# An antibody Fv against a Streptomyces zinc finger protein, one trial at a time

Our target is a zinc finger protein from Streptomyces, or perhaps one domain of it: MTEIVVYELDRPAAAPGGTQRRVRRVHVAPAAPGSHTVAGPRTLCGKDTFAMETTGLRPSEHPGEPWYPTEHASVACPDCDAVMEV

The starting binder is an antibody Fv, heavy and light chains, with each chain numbered straight through from its first residue: VH: EVKLVESGGGLVKLGGSLKLSCAASGFTFSSYAMSWVRQTPEKRLELVAAITENGAKTYYPDTVKGLFTISRDNAKNTLYLQMSRLKSEDTALYYCTRNLEENSANDALGYWGQGTSVTVSS VL: DIVLTQSTSSLSASLGDRVTITCRASQDVDDDLSWYQQRPDGTVKLLIYYADELYSGVPSRFSGSGSGTDYSLTITNLEQEDIATYFCQQYSATTPYTFGGGTKLEIK

Every structure and every outcome here is computed; nothing has been measured at the bench.

1. Trial 1 is a single replacement, light-chain S92H, in the third light-chain CDR loop. Applied to this binder, S92H is predicted to be detrimental to binding the target. The serine it replaces has no steady contact with the target, so no established interaction is given up at this position. What arrives is a larger, aromatic, polar side chain, and the model can't settle on where to put it. The likely reading is that the histidine brings bulk here without a dependable partner to pay for it. The starting design remains the current lead.

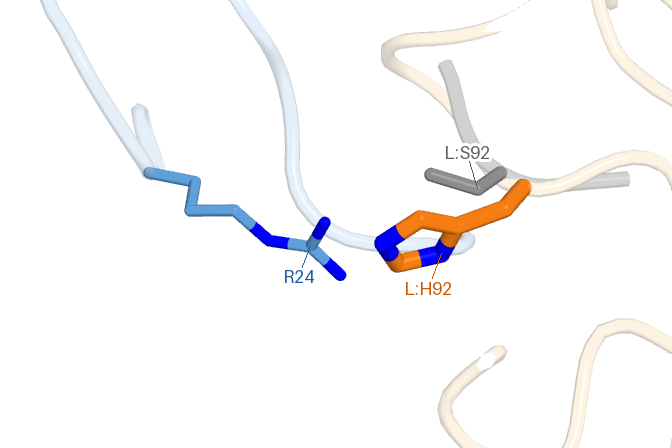
Light-chain S92H near target R24, with the old side chain in gray, the new one in orange and the target in blue. Here and below, any dashes link polar atoms that lie close in one sampled model; a bond that most other predictions lack is treated as absent in the text.

2. Trial 2 turns to the third heavy-chain CDR loop, with heavy-chain E101Q. The E101Q replacement is predicted to spare affinity for the target. In the current lead, E101 only grazes target P12, and glutamine loses even that. Nearby, heavy-chain S104 also drops its hydrogen bond to target R21. We swap a negative charge for a neutral side chain of nearly the same size, and the forecast hardly moves. I infer that E101 contributes little in this version of the binder, since its contact is so slight to begin with. The lead is unchanged.

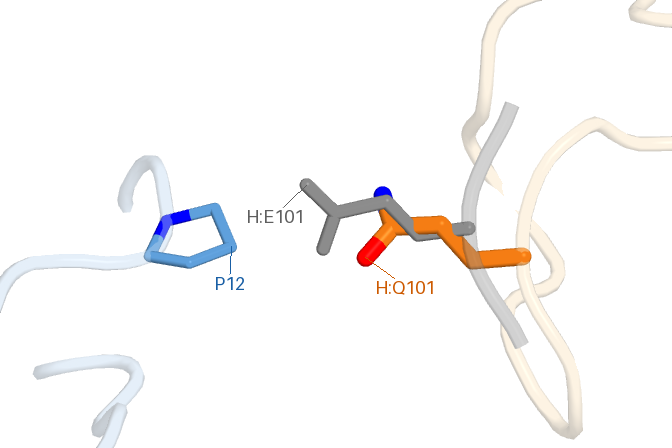
Heavy-chain E101Q beside target P12.

3. Trial 3 pairs two replacements in the same light-chain loop, S92H and T94S. With S92H and T94S together, the binder likely ranks below the current lead. Position 92 again starts with no steady contact and ends with a histidine the model can't place. T94 is different: it rests against target E8 and K47, and the serine that replaces it has no reliable position. Serine lacks threonine's methyl group, so it offers less surface for that contact, which may add to the loss. But S92H was already unfavorable alone, so this pair can't tell us whether T94S does any harm. The lead stays put.

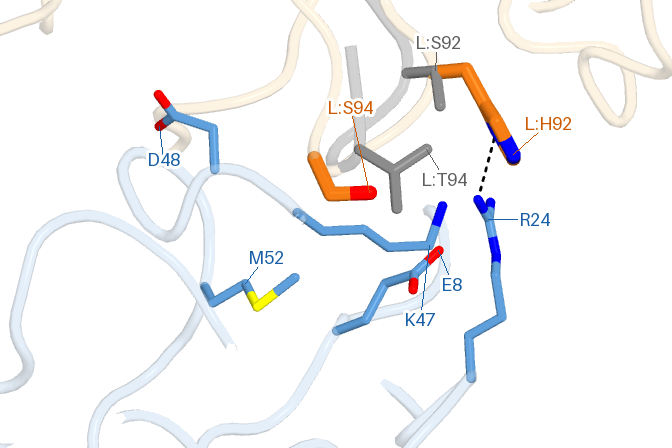
Light-chain S92H and T94S, with target E8, R24, K47, D48 and M52.

4. Trial 4 changes both chains: heavy-chain A50G in the second heavy-chain CDR loop, and light-chain Y50I in the second light-chain one. According to the structural model, A50G with Y50I sharply decreases binding to the target. Before the change, heavy-chain A50 sits against target F50, while light-chain Y50 covers target R11 and P12. Afterward, neither new residue has a trustworthy position. Glycine has no side chain to offer the phenylalanine, and isoleucine has no aromatic ring to lay over R11 and P12, so both ends of the interface plausibly suffer. We can't divide the blame between them. The starting design still leads.

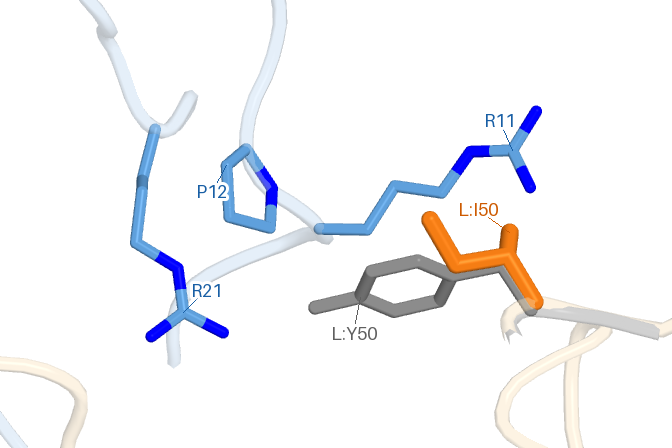
Light-chain Y50I, with the variant laid onto the earlier design's pose, near target R11, P12 and R21.

5. In trial 5 the replacements are heavy-chain S104Y, in the third heavy-chain loop, and light-chain Y50A. Logged: S104Y plus Y50A. Predicted affinity for the target: worsened. S104 begins with a hydrogen bond to target R21, and Y50 with its contacts on target R11 and P12. The model holds neither replacement in a definite place. One change adds a large ring where a small polar residue was, and the other strips a large ring down to a methyl group. A fair inference is that the alanine is too small to cover R11 and P12, though the tyrosine at 104 could be equally at fault. We carry nothing forward.

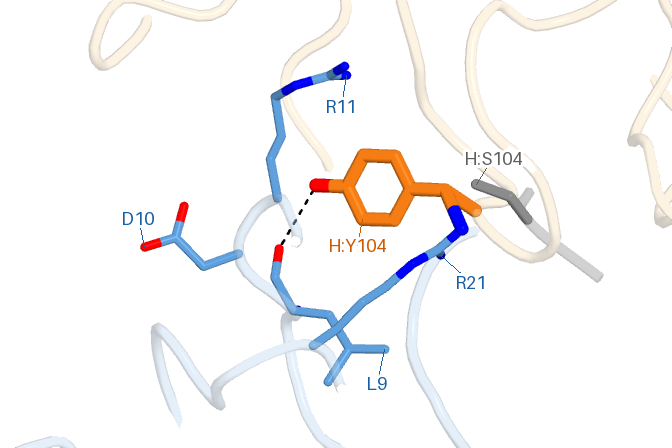
Heavy-chain S104Y, with target L9, D10, R11 and R21.

6. Trial 6 combines heavy-chain Y59W, in the second heavy-chain loop, with light-chain T95P, in the third light-chain loop. When Y59W and T95P are introduced, the modelled complex with the target is tighter. Y59 touches target D48 and F50; W59 keeps F50 but gives up D48. T95 has no steady contact, whereas P95 settles against both D48 and F50. Light-chain T94 loses its contact with target K47 along the way. The probable gain is more nonpolar surface around F50, supplied from both chains. Since the two arrive together, neither gets sole credit. This design becomes the current lead, carrying W59 and P95.

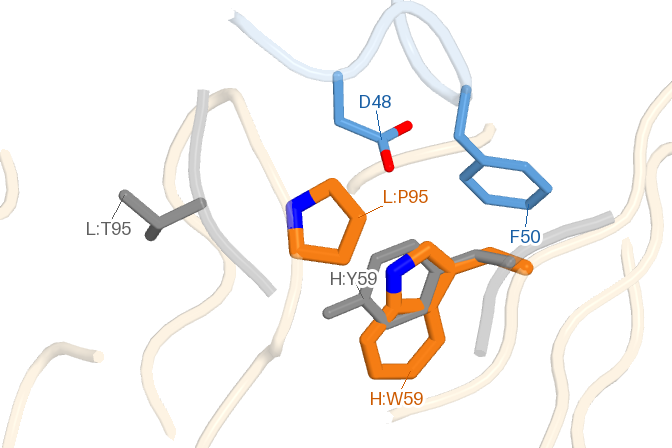
Heavy-chain Y59W and light-chain T95P around target D48 and F50.

7. Trial 7 stays in the light chain, with D30E in the first CDR loop and A93R in the third. Applied to this binder, D30E with A93R is predicted to be neutral for binding the target. E30 preserves the salt bridge to target R24, though not the closer packing that D30 has. A93 rests on target E8; R93 keeps that contact and adds a salt bridge to E8, but it also brings its positive charge near R24. Elsewhere, light-chain D32 loses its salt bridge to R24, and heavy-chain K57 loses its hydrogen bond to the backbone of T49. Attraction to E8 and repulsion from R24 may roughly cancel. The lead is unchanged.

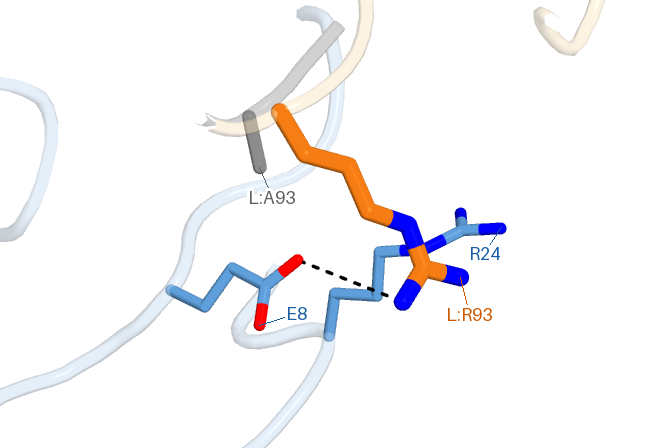
Light-chain A93R between target E8 and R24.

8. Trial 8 makes two replacements in the third heavy-chain loop, S104T and N106T. S104T and N106T together are predicted to compromise affinity for the target. Position 104 barely changes: serine and threonine alike make only marginal contact with target R21 in this comparison. Position 106 changes more. N106 has a hydrogen bond to R21 and sits against target A51, and T106 is left with faint contact to both. The loss of that polar link is the likeliest cause, since threonine lacks asparagine's amide group. The pairing still leaves some doubt. W59 and P95 stay in the lead, with S104 and N106 as they were.

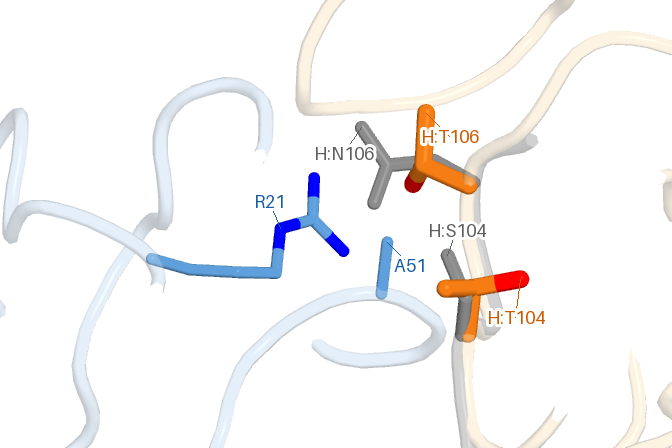
Heavy-chain S104T and N106T near target R21 and A51.

9. Trial 9 is one small replacement, heavy-chain A50S, in the second heavy-chain loop. With A50S, the binder likely ranks alongside the current lead. The alanine sits against target F50, and so does the serine. Light-chain T94 also picks up a contact with target K47, with no visible benefit in the forecast. Serine adds just one hydroxyl group to alanine, so it presumably stays small enough to keep the same place beside the phenylalanine. The replacement is tolerated, but it offers no advance, and the lead keeps A50.

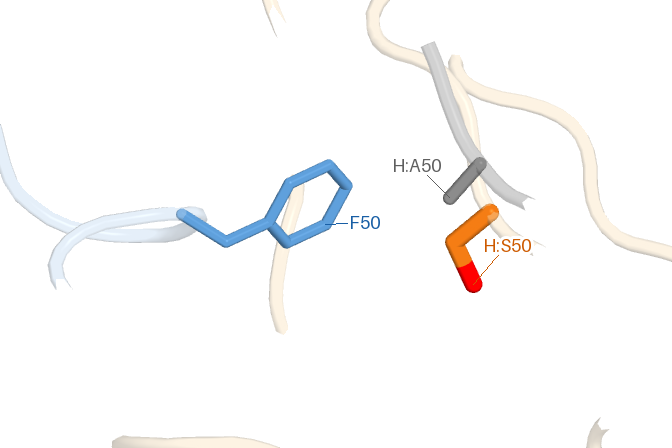
Heavy-chain A50S beside target F50.

10. Trial 10 returns to the light chain for D32N, in the first loop, and P95Y, in the third. According to the structural model, D32N with P95Y decreases binding to the target. D32 forms a salt bridge with target R24; N32 loses it and only brushes target R11. At 95, proline touches target D48 and F50, while tyrosine touches F50 and A51. Heavy-chain N106 gains a hydrogen bond to R21 through its own backbone, but that doesn't rescue the prediction. Asparagine carries no charge to answer the arginine, which probably matters, although P95Y could share the blame. The lead keeps D32 and P95.

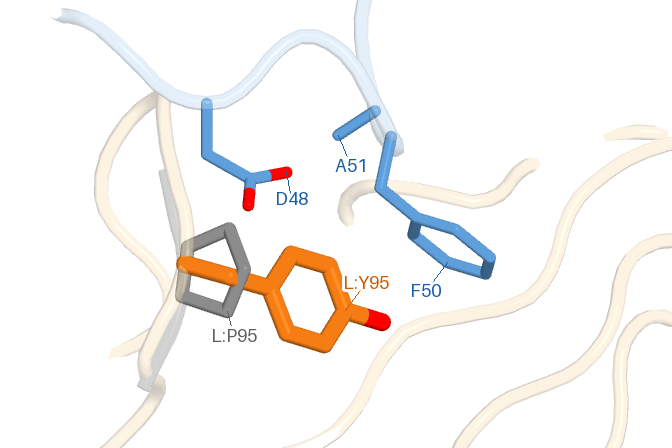
Light-chain P95Y, with target D48, F50 and A51.

11. Trial 11 joins heavy-chain A56S, in the second heavy-chain loop, to light-chain S92H. Logged: A56S plus S92H. Predicted affinity for the target: improved. Position 56 has no steady target contact before or after. At 92, the serine touches nothing consistently, but the histidine now forms a hydrogen bond to target R24. Light-chain D30 loses its packing against that same arginine. The new polar link is the likelier source of the gain, though the pairing leaves A56S a possible share. Unlike in trial 1, H92 has a settled partner here, in a binder that also carries W59 and P95. The contacts don't say why the setting matters. S56 and H92 join the lead.

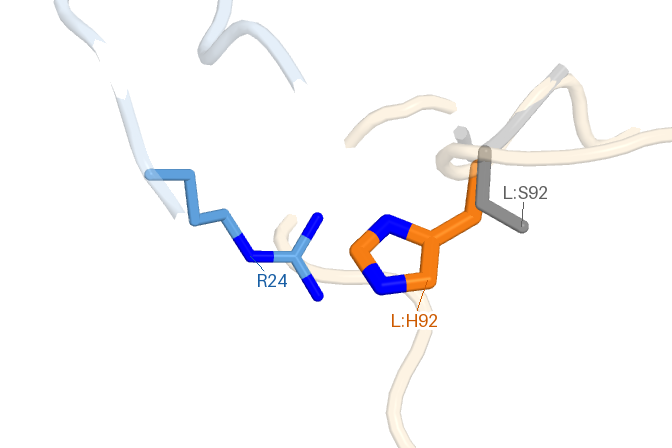
Light-chain S92H beside target R24.

12. Trial 12 tests heavy-chain K57I, in the second heavy-chain loop, with light-chain H92G. When K57I and H92G are introduced, the complex with the target is predicted to be much weaker. K57 is a busy residue: its side chain hydrogen-bonds to the backbone of target T49, F50 and M52, and it also lies against F50. H92 holds its hydrogen bond to R24. Neither replacement finds a confident position. Isoleucine's side chain can't form hydrogen bonds, and glycine has no side chain at all, so polar links are probably lost on both sides. How much each costs remains open. The lead keeps K57 and H92.

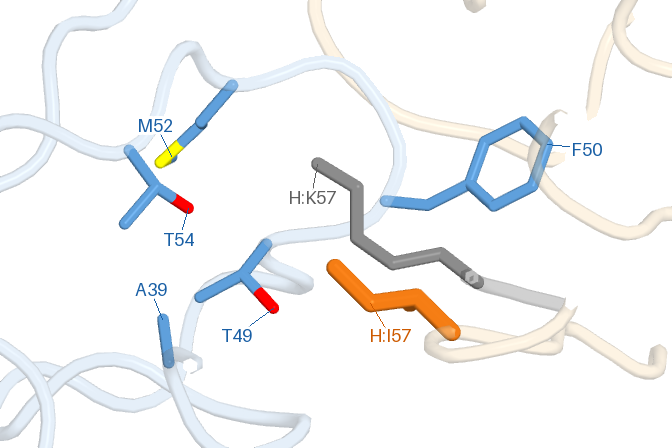
Heavy-chain K57I, with target A39, T49, F50, M52 and T54.

13. Trial 13 is all heavy chain: W59Y, which restores the starting residue in the second loop, and A105L in the third. Applied to this binder, W59Y with A105L is predicted to be neutral for binding the target. Y59 regains D48 while keeping F50, and L105 touches F50 and A51 just as A105 does. Heavy-chain D62 gains a salt bridge with target R42. Against that, N106 loses its packing on A51, light-chain T94 loses D48, and light-chain P95 loses F50. Gains and losses may simply balance, with either aromatic residue at 59 able to face F50. The lead keeps W59 and A105.

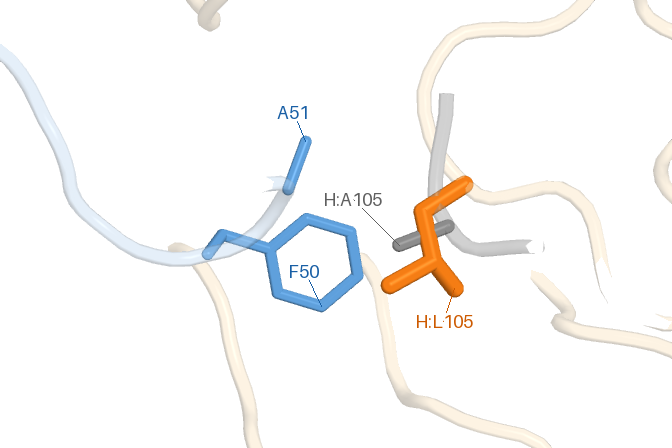
Heavy-chain A105L against target F50 and A51.

14. Trial 14 is heavy-chain S104V alone, in the third loop. The S104V replacement is predicted to boost affinity for the target. S104 has a hydrogen bond to target R21. V104 gives that up and rests on target P12 instead, and heavy-chain E101 now packs against P12 as well. Valine is nonpolar and so is proline, so the likely explanation is that this contact more than repays the lost hydrogen bond. With only one replacement made, the predicted gain belongs to S104V. V104 enters the current lead, alongside W59, S56, H92 and P95.

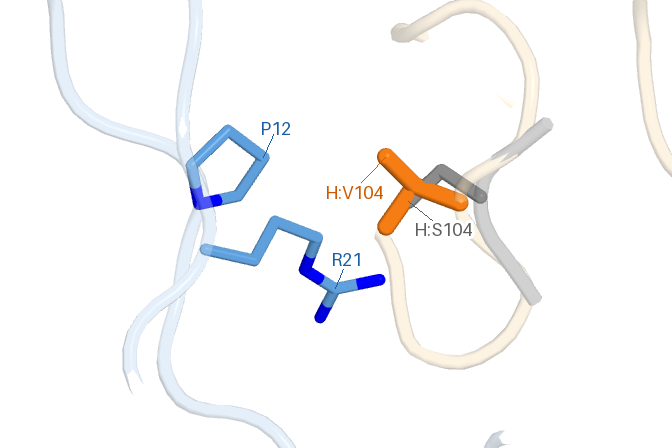
Heavy-chain S104V, with target P12 and R21.

15. Trial 15 combines heavy-chain I51V, in the second heavy-chain loop, with light-chain P95F. With I51V and P95F, the binder likely ranks below the current lead. I51 makes only light contact with target F50, and so does V51. F95 reaches the same two target residues as P95, D48 and F50. The losses appear next door: heavy-chain E101 comes away from P12, and light-chain T94 from D48. Phenylalanine is bulkier than proline, and may disturb its neighbors even while keeping its own contacts. I51V can't be excluded as a contributor. The lead stands.

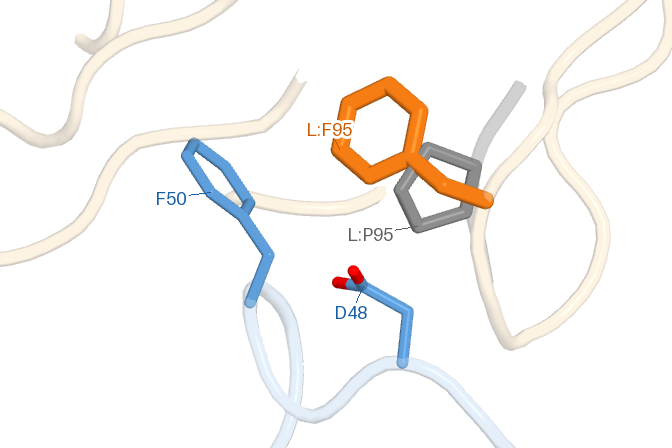
Light-chain P95F near target D48 and F50.

16. Trial 16 brings heavy-chain I51G together with light-chain Y97R, in the third light-chain loop. According to the structural model, I51G with Y97R sharply decreases binding to the target. The direct contacts are slight throughout: position 51 just meets F50 before and after, while Y97 skims F50 and A51 and R97 only F50. Farther off, heavy-chain N106 loses its hydrogen bond to R21, and light-chain T94 loses D48. Light-chain D30 also moves away from target D10, a like charge, which should help if anything. These changes look too modest to account fully for so large a drop. Neither replacement is kept.

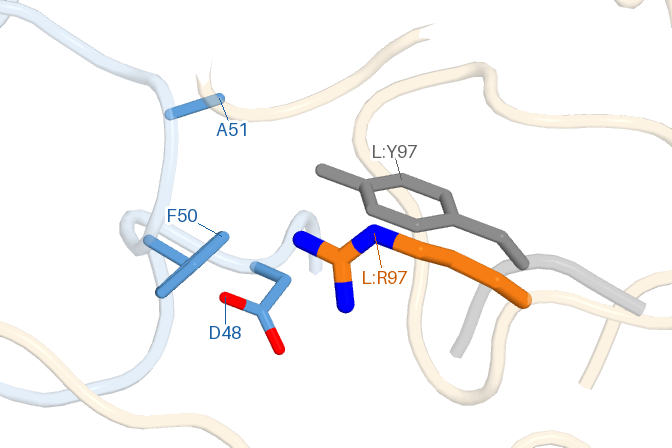
Light-chain Y97R, with the old binder laid onto the new pose, near target D48, F50 and A51.

The best design overall is therefore the one from trial 14. It differs from the start by heavy-chain A56S, Y59W and S104V and light-chain S92H and T95P, and it is predicted to bind far better than the starting design, through an interface modelled with moderate confidence: VH: EVKLVESGGGLVKLGGSLKLSCAASGFTFSSYAMSWVRQTPEKRLELVAAITENGSKTWYPDTVKGLFTISRDNAKNTLYLQMSRLKSEDTALYYCTRNLEENVANDALGYWGQGTSVTVSS VL: DIVLTQSTSSLSASLGDRVTITCRASQDVDDDLSWYQQRPDGTVKLLIYYADELYSGVPSRFSGSGSGTDYSLTITNLEQEDIATYFCQQYHATPPYTFGGGTKLEIK

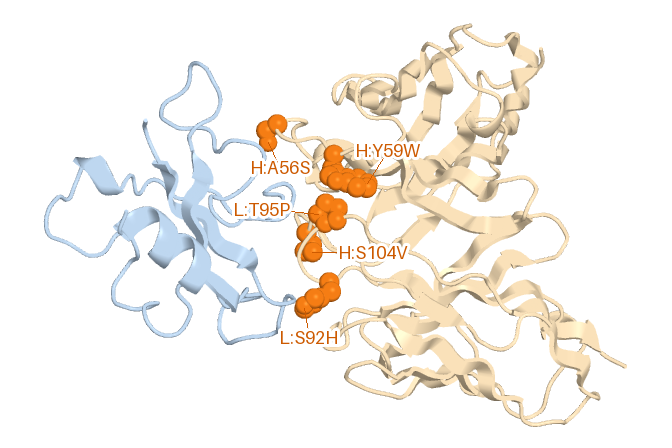
The whole final complex, target in pale blue and binder in pale orange, with the side chains that differ from the start as orange spheres.

So what does this target want from a binder? Its F50 is the center of the interface, and the predictions favor surrounding it. Heavy-chain 50 suits a small side chain, alanine or serine. Heavy-chain 59 suits an aromatic one, tryptophan or tyrosine. Heavy-chain K57 looks worth keeping for its combination of hydrogen bonds and packing, though its only replacement came with another change. Light-chain proline 95 belongs to the best design, and both larger aromatics tried there appeared in weaker pairs.

Target R24 calls for acidic or hydrogen-bonding partners: light-chain D30 and D32, plus H92 once the surrounding binder accommodates it. Glutamate at 30 seems tolerable. Target R21 favors a polar partner, and heavy-chain N106 fills that role. Target P12 favors a nonpolar one, and valine at heavy-chain 104 is the clearest single lesson we have. Light-chain Y50 appears valuable for covering R11, since isoleucine and alanine both featured in losing pairs.

What the predictions advise against is removing side chains that meet F50, giving up the acidic or polar partners of the arginines, and placing new positive charge close to R24 without compensation. Where replacements were made together, treat these as leads to test one at a time.